# Designing a nanobody against an Archaeoglobales phage head-tail adaptor

The target is a phage head-tail adaptor from Archaeoglobales: MSFEHILEKRGYPVQIIKIQEVNNNGIIQRTESDPIQTKAIVQSLSKEELTYWRDLGYAKVQLKAYFRPDESIDVGDMVEIDGKRYHIKTFENHTAVGINGYKVAILGEEHDG

The starting nanobody, numbered sequentially like the target: QVQLVETGGGLVQPGGSLKLSCAASGSTSSIVSMGWYRQAPGKQRELVATMFLGYSKISEDSVKGRFTISRDNAKNTVYLQMNSLKPEDTAVYYCNAIRWFPAEVEYWGQGTQVTVSS

Here is the predicted structure of the unmutated complex.
């Protein structure tokens, strides 16, 4: 069974905004994609998880989101949930018994300040 | 660290029912999968049922239509309801959990004996 099928039944609607940054002679140029509609399972990070990510230097992380294994996401992209934008700080690819895989992304506030 | 504690095994007559419970404790927030395996004497351990992020999967072989997996998320507990038990269901039943964080780790309970015998 694919995780995409699970997400169709249990996932929450979110949008992915792909970010491309190009350094042009010392000037950073940033472009955003059109929003990509998808679904994810979104959960708050626990105290243990917050401590772990904080110790690794990720001070403003708040959420984790589980995506289909072929979802096109990269560090620095954004996820919009209920009109609020979060940065993808890191993500991991995993497999589990009985599914074709999943991605778990760690999300933080749009602004660090 | 995750600890898994199984309860509910025992001796039952053919056609009877049992409900197994597996409670997870410790660092449970990153558990993505919980489920049940069984191992009969002289056989390989086999998957009975699993639940991944709230989606259930039951083995279709010897248990289809007779066993149901469910979960109480507030208690981090999964249940295996076993109905219409047969002597062939006699086995040690093991709880299994998979945690992705901080690394992917598989945890096993110590097992609970289910014996179906007249």
């Amino acid at each position: 069974m694919s995780f995409e099928h699970i997400l169709e039944k249990r996932g929450y609607p979110v949008q992915i905004i792909k970010i491309q940054e190009v350094n042009n002679n010392g000037i950073i140029q940033r472009t955003e994609s059109d929003p990509i509609q998808t679904k994810a399972i979104v959960q708050s990070l626990s105290k243990e998880e917050l401590t772990y990510w904080r110790d690794l230097g990720y001070a403003k992380v708040q959420l984790k989101a589980y995506f289909r294994p072929d979802e096109s996401i990269d560090v620095g992209d954004m996820v919009e949930i209920d009109g609020k934008r979060y940065h993808i700080k890191t993500f991991e690819n995993h497999t589990a018994v009985g599914i074709n895989g999943y991605k778990v992304a760690i999300l933080g506030e749009e602004h660090d300040g | 660290q995750v600890q898994l504690v199984e309860t509910g095994g025992g001796l039952v007559q053919p056609g009877g029912s049992l409900k197994l419970s597996c409670a997870a404790s410790g660092s449970t927030s990153s558990i993505v999968s919980m489920g049940w395996y069984r191992q009969a004497p002289g056989k390989q351990r086999e998957l009975v049922a699993t639940m991944f992020l709230g989606y259930s999967k039951i083995s279709e072989d010897s248990v289809k239509g007779r066993f149901t997996i469910s979960r109480d998320n507030a208690k981090n507990t999964v249940y295996l309801q076993m109905n219409s038990l047969k002597p062939e269901d006699t086995a040690v039943y093991y709880c299994n959990a998979i945690r992705w964080f901080p690394a992917e780790v598989e945890y096993w309970g110590q097992g609970t004996q289910v014996t179906v015998s007249s």

All structures and outcomes here are computed, and none has been measured.

## 1. What do Leu53Ile and Gly54Trp in CDR2 do alongside Glu104Thr in CDR3?

Prediction: The variant ranks lower than the starting design, which remains the reference, the best design so far.

In the reference, Leu53 rests against the target's Phe3, Ile41 and Tyr66, and Gly54's backbone hydrogen-bonds to the target's Arg10. The variant cannot be placed confidently. Tryptophan may crowd a spot suited to glycine, though any of the edits could be responsible.

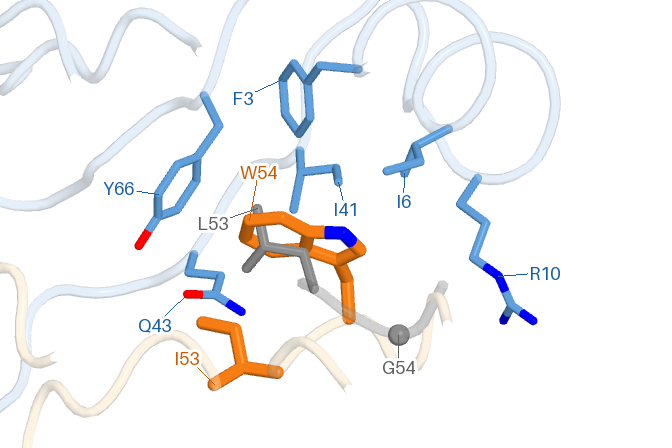
Gly54Trp and Leu53Ile near the target's Phe3, Arg10 and Tyr66, with old side chains gray, new ones orange and target residues blue. Here and below, any dashes link polar atoms that lie close in one sampled model; the text goes by what most predictions agree on, which may be fewer bonds.

## 2. How do Tyr55Gln and Lys57Glu in CDR2 fare with Trp100Glu in CDR3?

Prediction: Together they are expected to enhance affinity, and this variant becomes the reference.

Trp100 lay against the target's Trp53, Tyr66, Glu92, His94 and Val104. Glu100 instead forms a salt bridge with the target's Lys64 and hydrogen-bonds to its Tyr66 and Tyr102, perhaps offsetting repulsion from its nearby Glu49. Gln55 trades the target's Met1 for Arg10, while Glu57 hydrogen-bonds to the Met1 backbone. The binder's unedited Ser33 gains packing on the target's Ala96 and Val97, plus a hydrogen bond to the Val97 backbone.

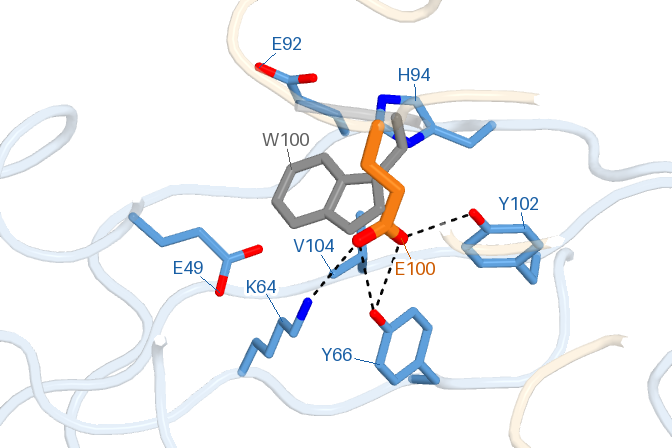
Trp100Glu among the target's Glu49, Lys64, Tyr66 and Tyr102.

## 3. What follows from Glu57Arg in CDR2 with Ala97Val and Glu104Val in CDR3?

Prediction: Binding is predicted to weaken, so the reference stays.

Arg57 and Val104 keep some packing but lose the glutamates' hydrogen bonds to the target's backbone, at Met1 and Thr95 respectively. Valine has no polar group to supply one. The binder's position 97 makes no steady contact either way, and its Ser33 lets go of the target's Ala96 and Val97.

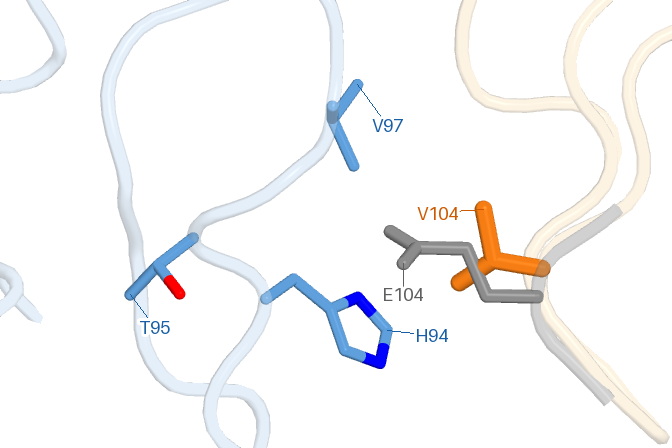
Glu104Val beside the target's His94, Thr95 and Val97.

## 4. Do Ser59Gly in CDR2 and Ala103Asn and Val105Arg in CDR3 matter?

Prediction: The variant ranks higher and takes over as the reference.

None of these positions touches the target steadily, before or after, so any effect is probably indirect. The binder's framework Leu47 now meets the target's Gly98, and its Asn96 meets the target's Val97. Glu57 exchanges its backbone hydrogen bond for a salt bridge with the target's Lys9.

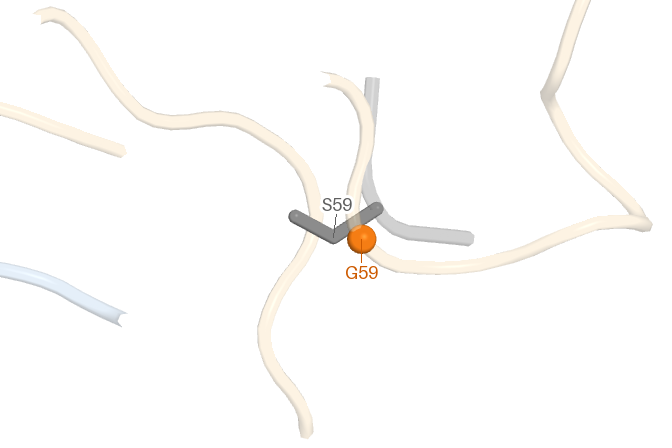
Ser59Gly, with no target residue close enough to draw.

## 5. What happens with Thr50Ser and Ile58Thr, both in CDR2?

Prediction: This pair is predicted to bind better and is carried into the reference.

Ser50 still lies against the target's Val97 but lacks threonine's hydrogen bond to that backbone. Thr58 grazes the target's Met1, where isoleucine had no steady contact. The binder's Phe52 gains the target's Tyr66, while Leu53 leaves the target's Ile41. These small shifts do not clearly explain the gain.

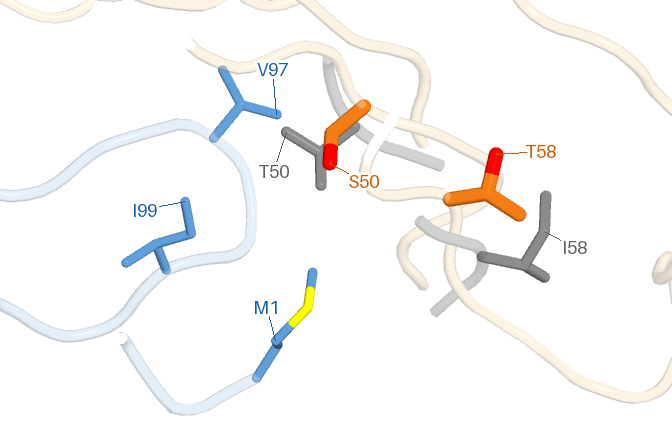
Thr50Ser and Ile58Thr near the target's Met1, Val97 and Ile99.

## 6. How does Gly35Ala in CDR1 combine with Phe52Trp and Leu53Ile in CDR2?

Prediction: The variant ranks far lower, and the reference stands.

No reliable pose emerges. In the reference, Phe52 nestles among the target's Phe3, Tyr66, Ala96, Ile99 and Tyr102, and the backbones of Phe52 and Leu53 both hydrogen-bond to the target's Arg10. A larger ring beside a beta-branched residue may upset this fit.

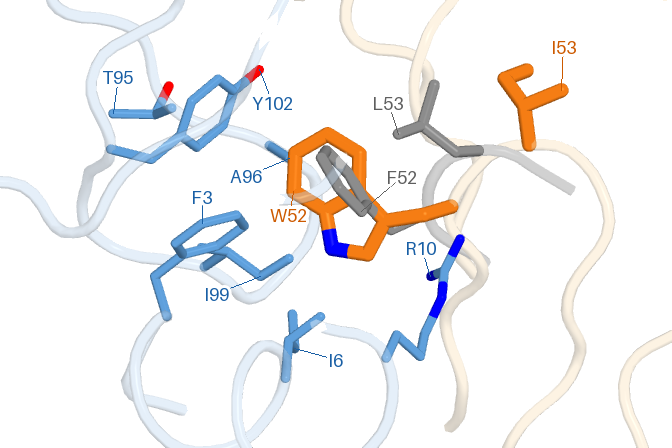
Phe52Trp and Leu53Ile laid onto the reference pose, near the target's Phe3, Arg10 and Tyr102.

## 7. What comes of Val32Pro in CDR1 with Ser50Asn in CDR2?

Prediction: They are expected to reduce affinity sharply and are not kept.

Pro32 only brushes the target's Tyr66, on which valine packed, and Asn50 loses serine's contact with the target's Val97. The pose shifts, and Ser33's contacts disappear. Proline may constrain CDR1 unfavorably, or asparagine may fit poorly.

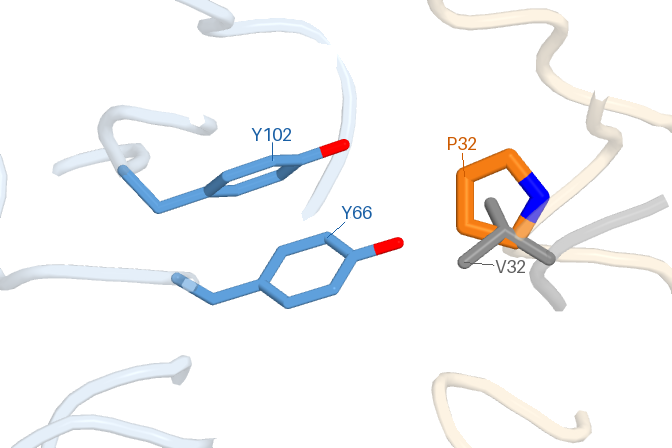
Val32Pro beside the target's Tyr66 and Tyr102.

## 8. Where do Gln55Tyr in CDR2 and Glu100Phe in CDR3 lead?

Prediction: The design is predicted to bind much worse, leaving the reference unchanged.

Its placement is uncertain. Gln55 had rested on the target's Arg10, while Glu100 bonded to the target's Lys64 and Tyr66. Phenylalanine removes the like charge near the target's Glu49 but can make neither bond, plausibly a poor trade.

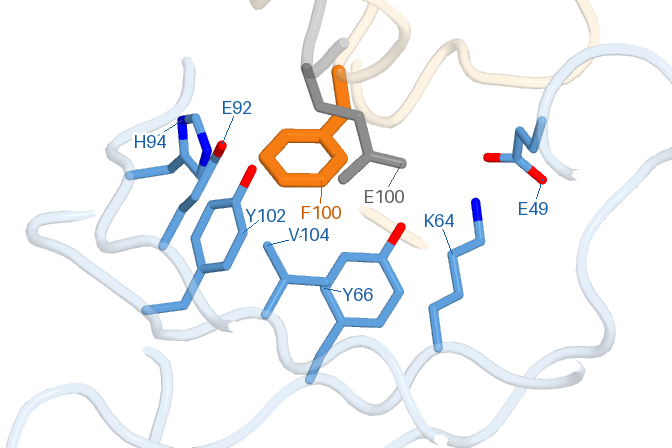
Glu100Phe among the target's Glu49, Lys64 and Tyr66.

## 9. How do Ser50Asn and Leu53Tyr in CDR2 work with Ile98Val in CDR3?

Prediction: This combination ranks far below the reference and is dropped.

The model finds no convincing pose. Ser50 and Ile98 had both touched the target's Val97, and Leu53 its Gln43 and Tyr66. Altering side-chain size at both patches may spoil their fit.

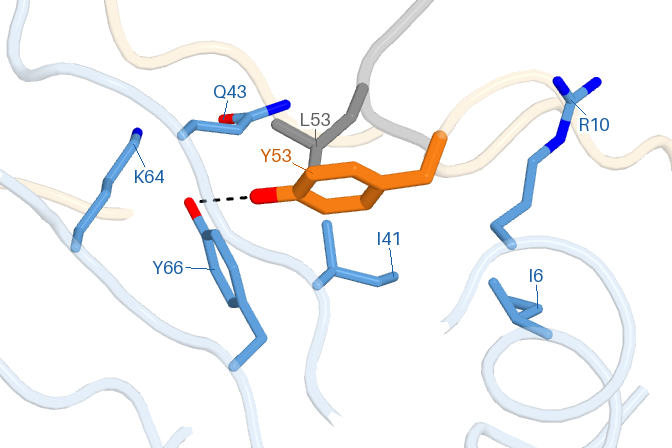
Leu53Tyr near the target's Arg10, Gln43 and Tyr66.

## 10. What is the effect of Val32Ile in CDR1 and Thr58Ile in CDR2?

Prediction: Binding is predicted to weaken greatly, and the reference holds.

Though larger than valine, Ile32 only skims the target's Tyr66, and Ile58 loses threonine's faint contact with the target's Met1. Phe52 loses its Arg10 hydrogen bond and Tyr66 packing on the target, suggesting that modest edits can unseat a central residue.

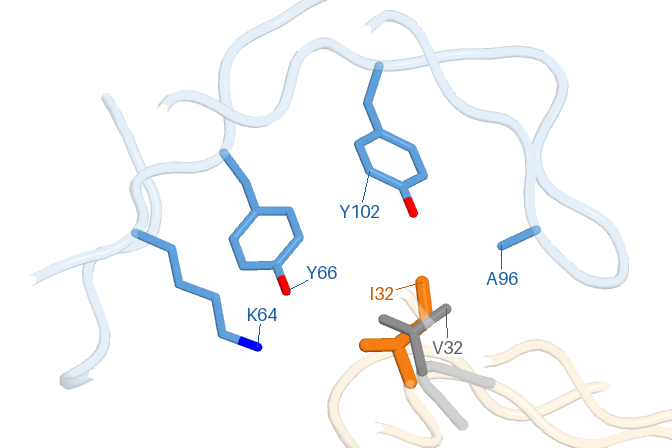
Val32Ile near the target's Lys64, Tyr66 and Tyr102.

## 11. What about Gly35Tyr in CDR1, Gln55Trp in CDR2 and Glu104His in CDR3?

Prediction: A large drop in affinity is expected, so none is retained.

Tyr35 packs against the target's Val97, which glycine hardly reached, and hydrogen-bonds to its backbone. Trp55 adds the target's Lys9 to its Arg10 contact, and His104 preserves glutamate's contacts. Yet Ser33 loses its hold on the target's Ala96 and Val97, possibly displaced by the tyrosine.

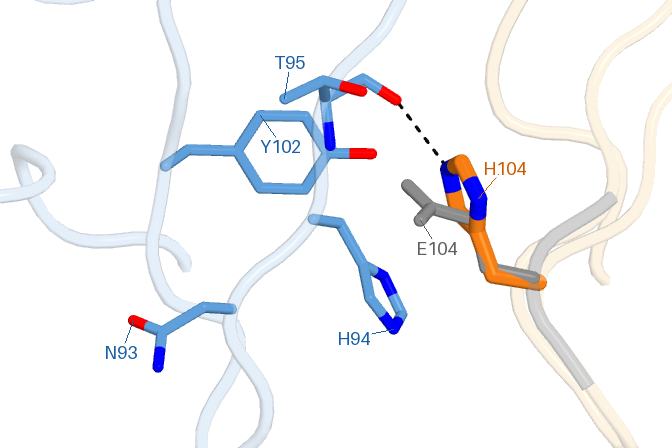
Glu104His beside the target's Asn93, His94 and Thr95.

## 12. How does the binder respond to Gln55Val in CDR2 and Glu100Trp in CDR3?

Prediction: It ranks much lower, and the reference is unchanged.

Trp100 keeps a hydrogen bond to the target's Tyr66 but cannot form the salt bridge with its Lys64. Val55 leaves the target's Arg10 for Met1, Ile6 and Lys9. The pose moves and Ser33 detaches, losses that new hydrogen bonds from the binder's Ser27 and Ser30 apparently do not repay.

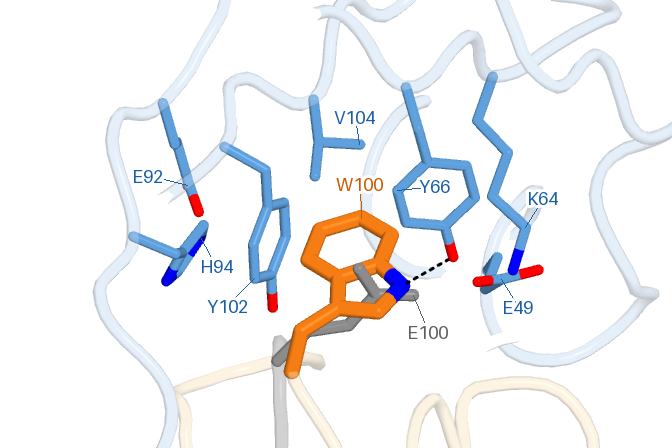
Glu100Trp among the target's Lys64, Tyr66 and Val104.

## 13. What do Leu53Lys and Glu57Met in CDR2 bring with Pro102Val in CDR3?

Prediction: Much weaker binding is predicted, and the edits are set aside.

No dependable pose remains. The reference's Glu57 now pairs with the target's Arg10, a salt bridge methionine cannot make, and Lys53 could bring a repelling charge near that arginine. Pro102 had packed on and hydrogen-bonded to the target's Tyr52.

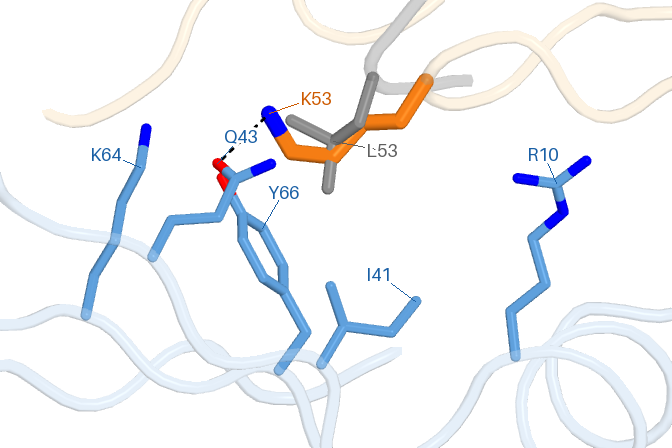
Leu53Lys near the target's Arg10, Lys64 and Tyr66.

## 14. How do Phe52Glu, Gln55Tyr and Thr58Ile fare together in CDR2?

Prediction: They rank far lower, so the reference stays.

The variant has no trustworthy placement. Glutamate would put a charge into the largely hydrophobic patch that Phe52 fills, a likely cost, although the other edits may contribute.

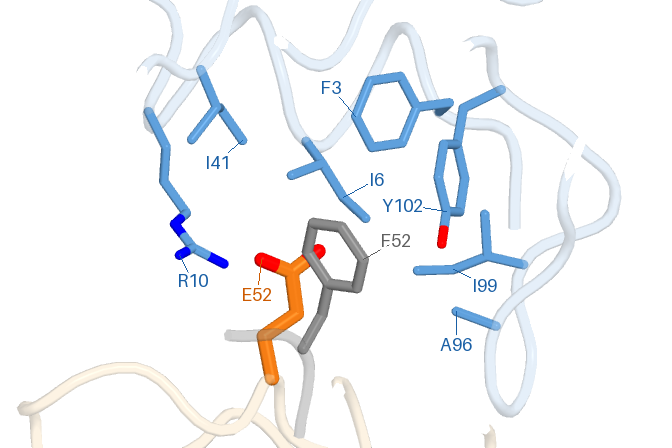
Phe52Glu laid onto the reference pose, near the target's Phe3, Ile99 and Tyr102.

## 15. What results from Phe52Tyr in CDR2 with Asn96Leu and Pro102Leu in CDR3?

Prediction: The variant is predicted to bind far worse and is not adopted.

Tyr52 in the binder gains the target's Ile6 but loses its Tyr66, Ile99 and Arg10, so even an added hydroxyl may be awkward here. Leu96 and Leu102 retain their predecessors' packing, but position 102's backbone hydrogen bond moves from the target's Tyr52 to Glu92. Glu57's salt bridge also breaks.

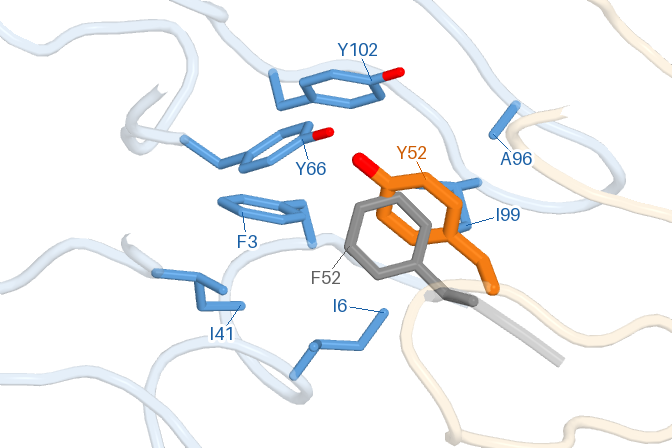
Phe52Tyr among the target's Phe3, Ile6, Tyr66 and Tyr102.

## 16. What changes with Glu57Asn in CDR2 and Asn96Val and Ile98Ala in CDR3?

Prediction: These edits are expected to reduce affinity, and the reference remains.

Neutral Asn57 keeps only the target's Met1, losing Ile6 and the Arg10 salt bridge. The binder's Val96 touches the target's Val97 as asparagine did, but the shorter Ala98 no longer reaches it. Lost charge pairing and thinner packing could both contribute.

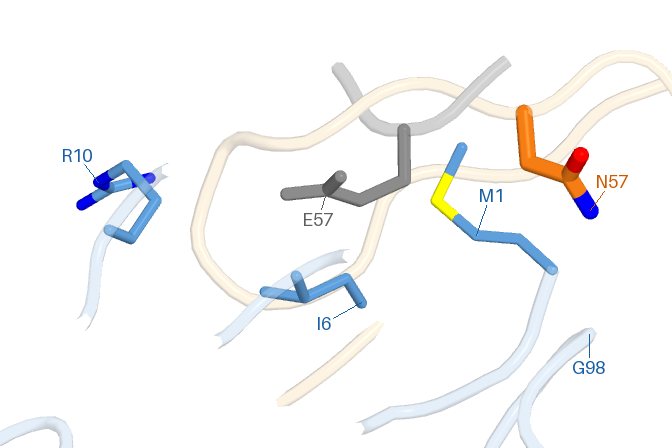
Glu57Asn near the target's Met1, Ile6 and Arg10.

## 17. Where does Ser33His in CDR1 with Phe52Tyr in CDR2 leave the design?

Prediction: It falls far below the reference and is discarded.

The complex cannot be modelled confidently. Ser33 had tucked against the target's Ala96 and Val97, where histidine may be too bulky. Phe52Tyr also appears in variant 15, so histidine cannot be singled out.

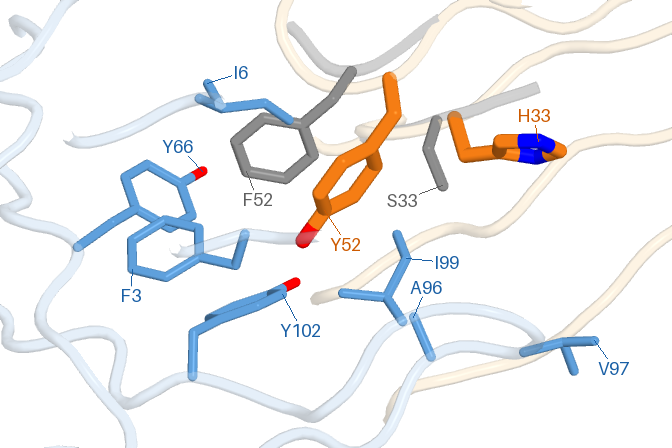
Phe52Tyr and Ser33His near the target's Phe3, Ala96, Val97 and Tyr102.

## 18. What do Leu53Glu and Glu57Gly in CDR2 do with Phe101Asn in CDR3?

Prediction: They are predicted to weaken binding severely and are not carried forward.

No pose is well supported. Phe101 had spanned the target's Tyr52, Trp53, His94, Val104 and Ile106, a surface that small, polar asparagine probably cannot cover. The other edits remove leucine's hydrophobic side chain and Glu57's salt bridge.

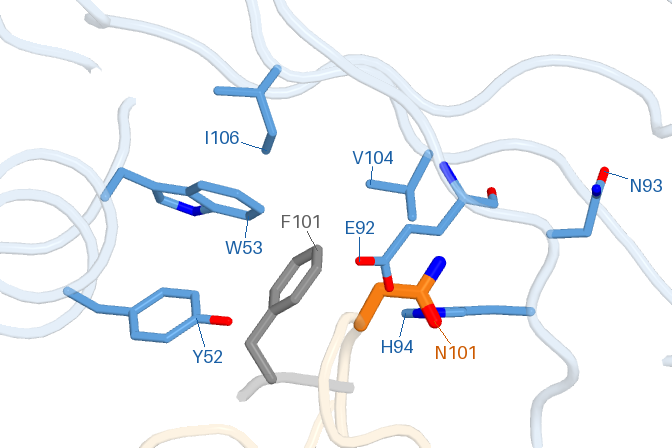
Phe101Asn laid onto the reference pose, near the target's Tyr52, Trp53 and Ile106.

## What the predictions favor

Variant 5 is the best design, ranking far higher than the start with a confidently modelled interface. It carries Thr50Ser, Tyr55Gln, Lys57Glu, Ile58Thr, Ser59Gly, Trp100Glu, Ala103Asn and Val105Arg.

Its sequence: QVQLVETGGGLVQPGGSLKLSCAASGSTSSIVSMGWYRQAPGKQRELVASMFLGQSETGEDSVKGRFTISRDNAKNTVYLQMNSLKPEDTAVYYCNAIREFPNEREYWGQGTQVTVSS

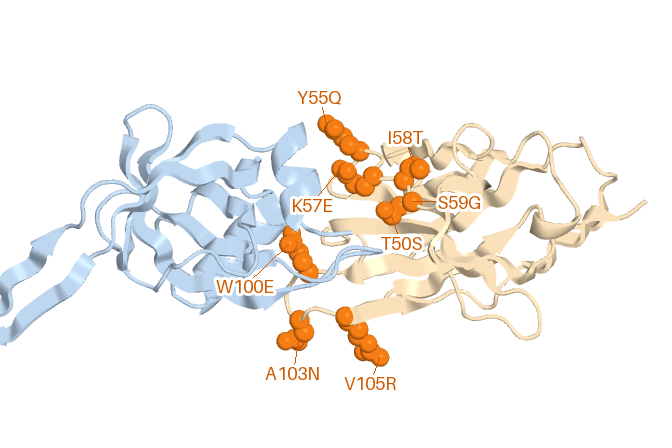
The final complex, with the target pale blue, the binder pale orange and side chains that differ from the start as orange spheres.

Every variant combines edits, so preferences at single positions are inferences. The predictions favor phenylalanine at binder positions 52 and 101, covering the target's Phe3/Tyr102 and Tyr52/Trp53 patches. They favor Val32 and Leu53 against the target's Tyr66, and Pro102 against its Tyr52. Around the target's Ala96 and Val97, they favor small residues at binder positions 33, 35 and 50, supported by Ile98.

The target's Arg10 and Lys64 appear to suit the binder's Glu57 and Glu100, with Gln55 resting on Arg10 and Glu104 hydrogen-bonding to the target's Thr95 backbone. The predictions argue against replacing Phe52 or Leu53, removing either salt bridge, or adding bulk that dislodges Ser33.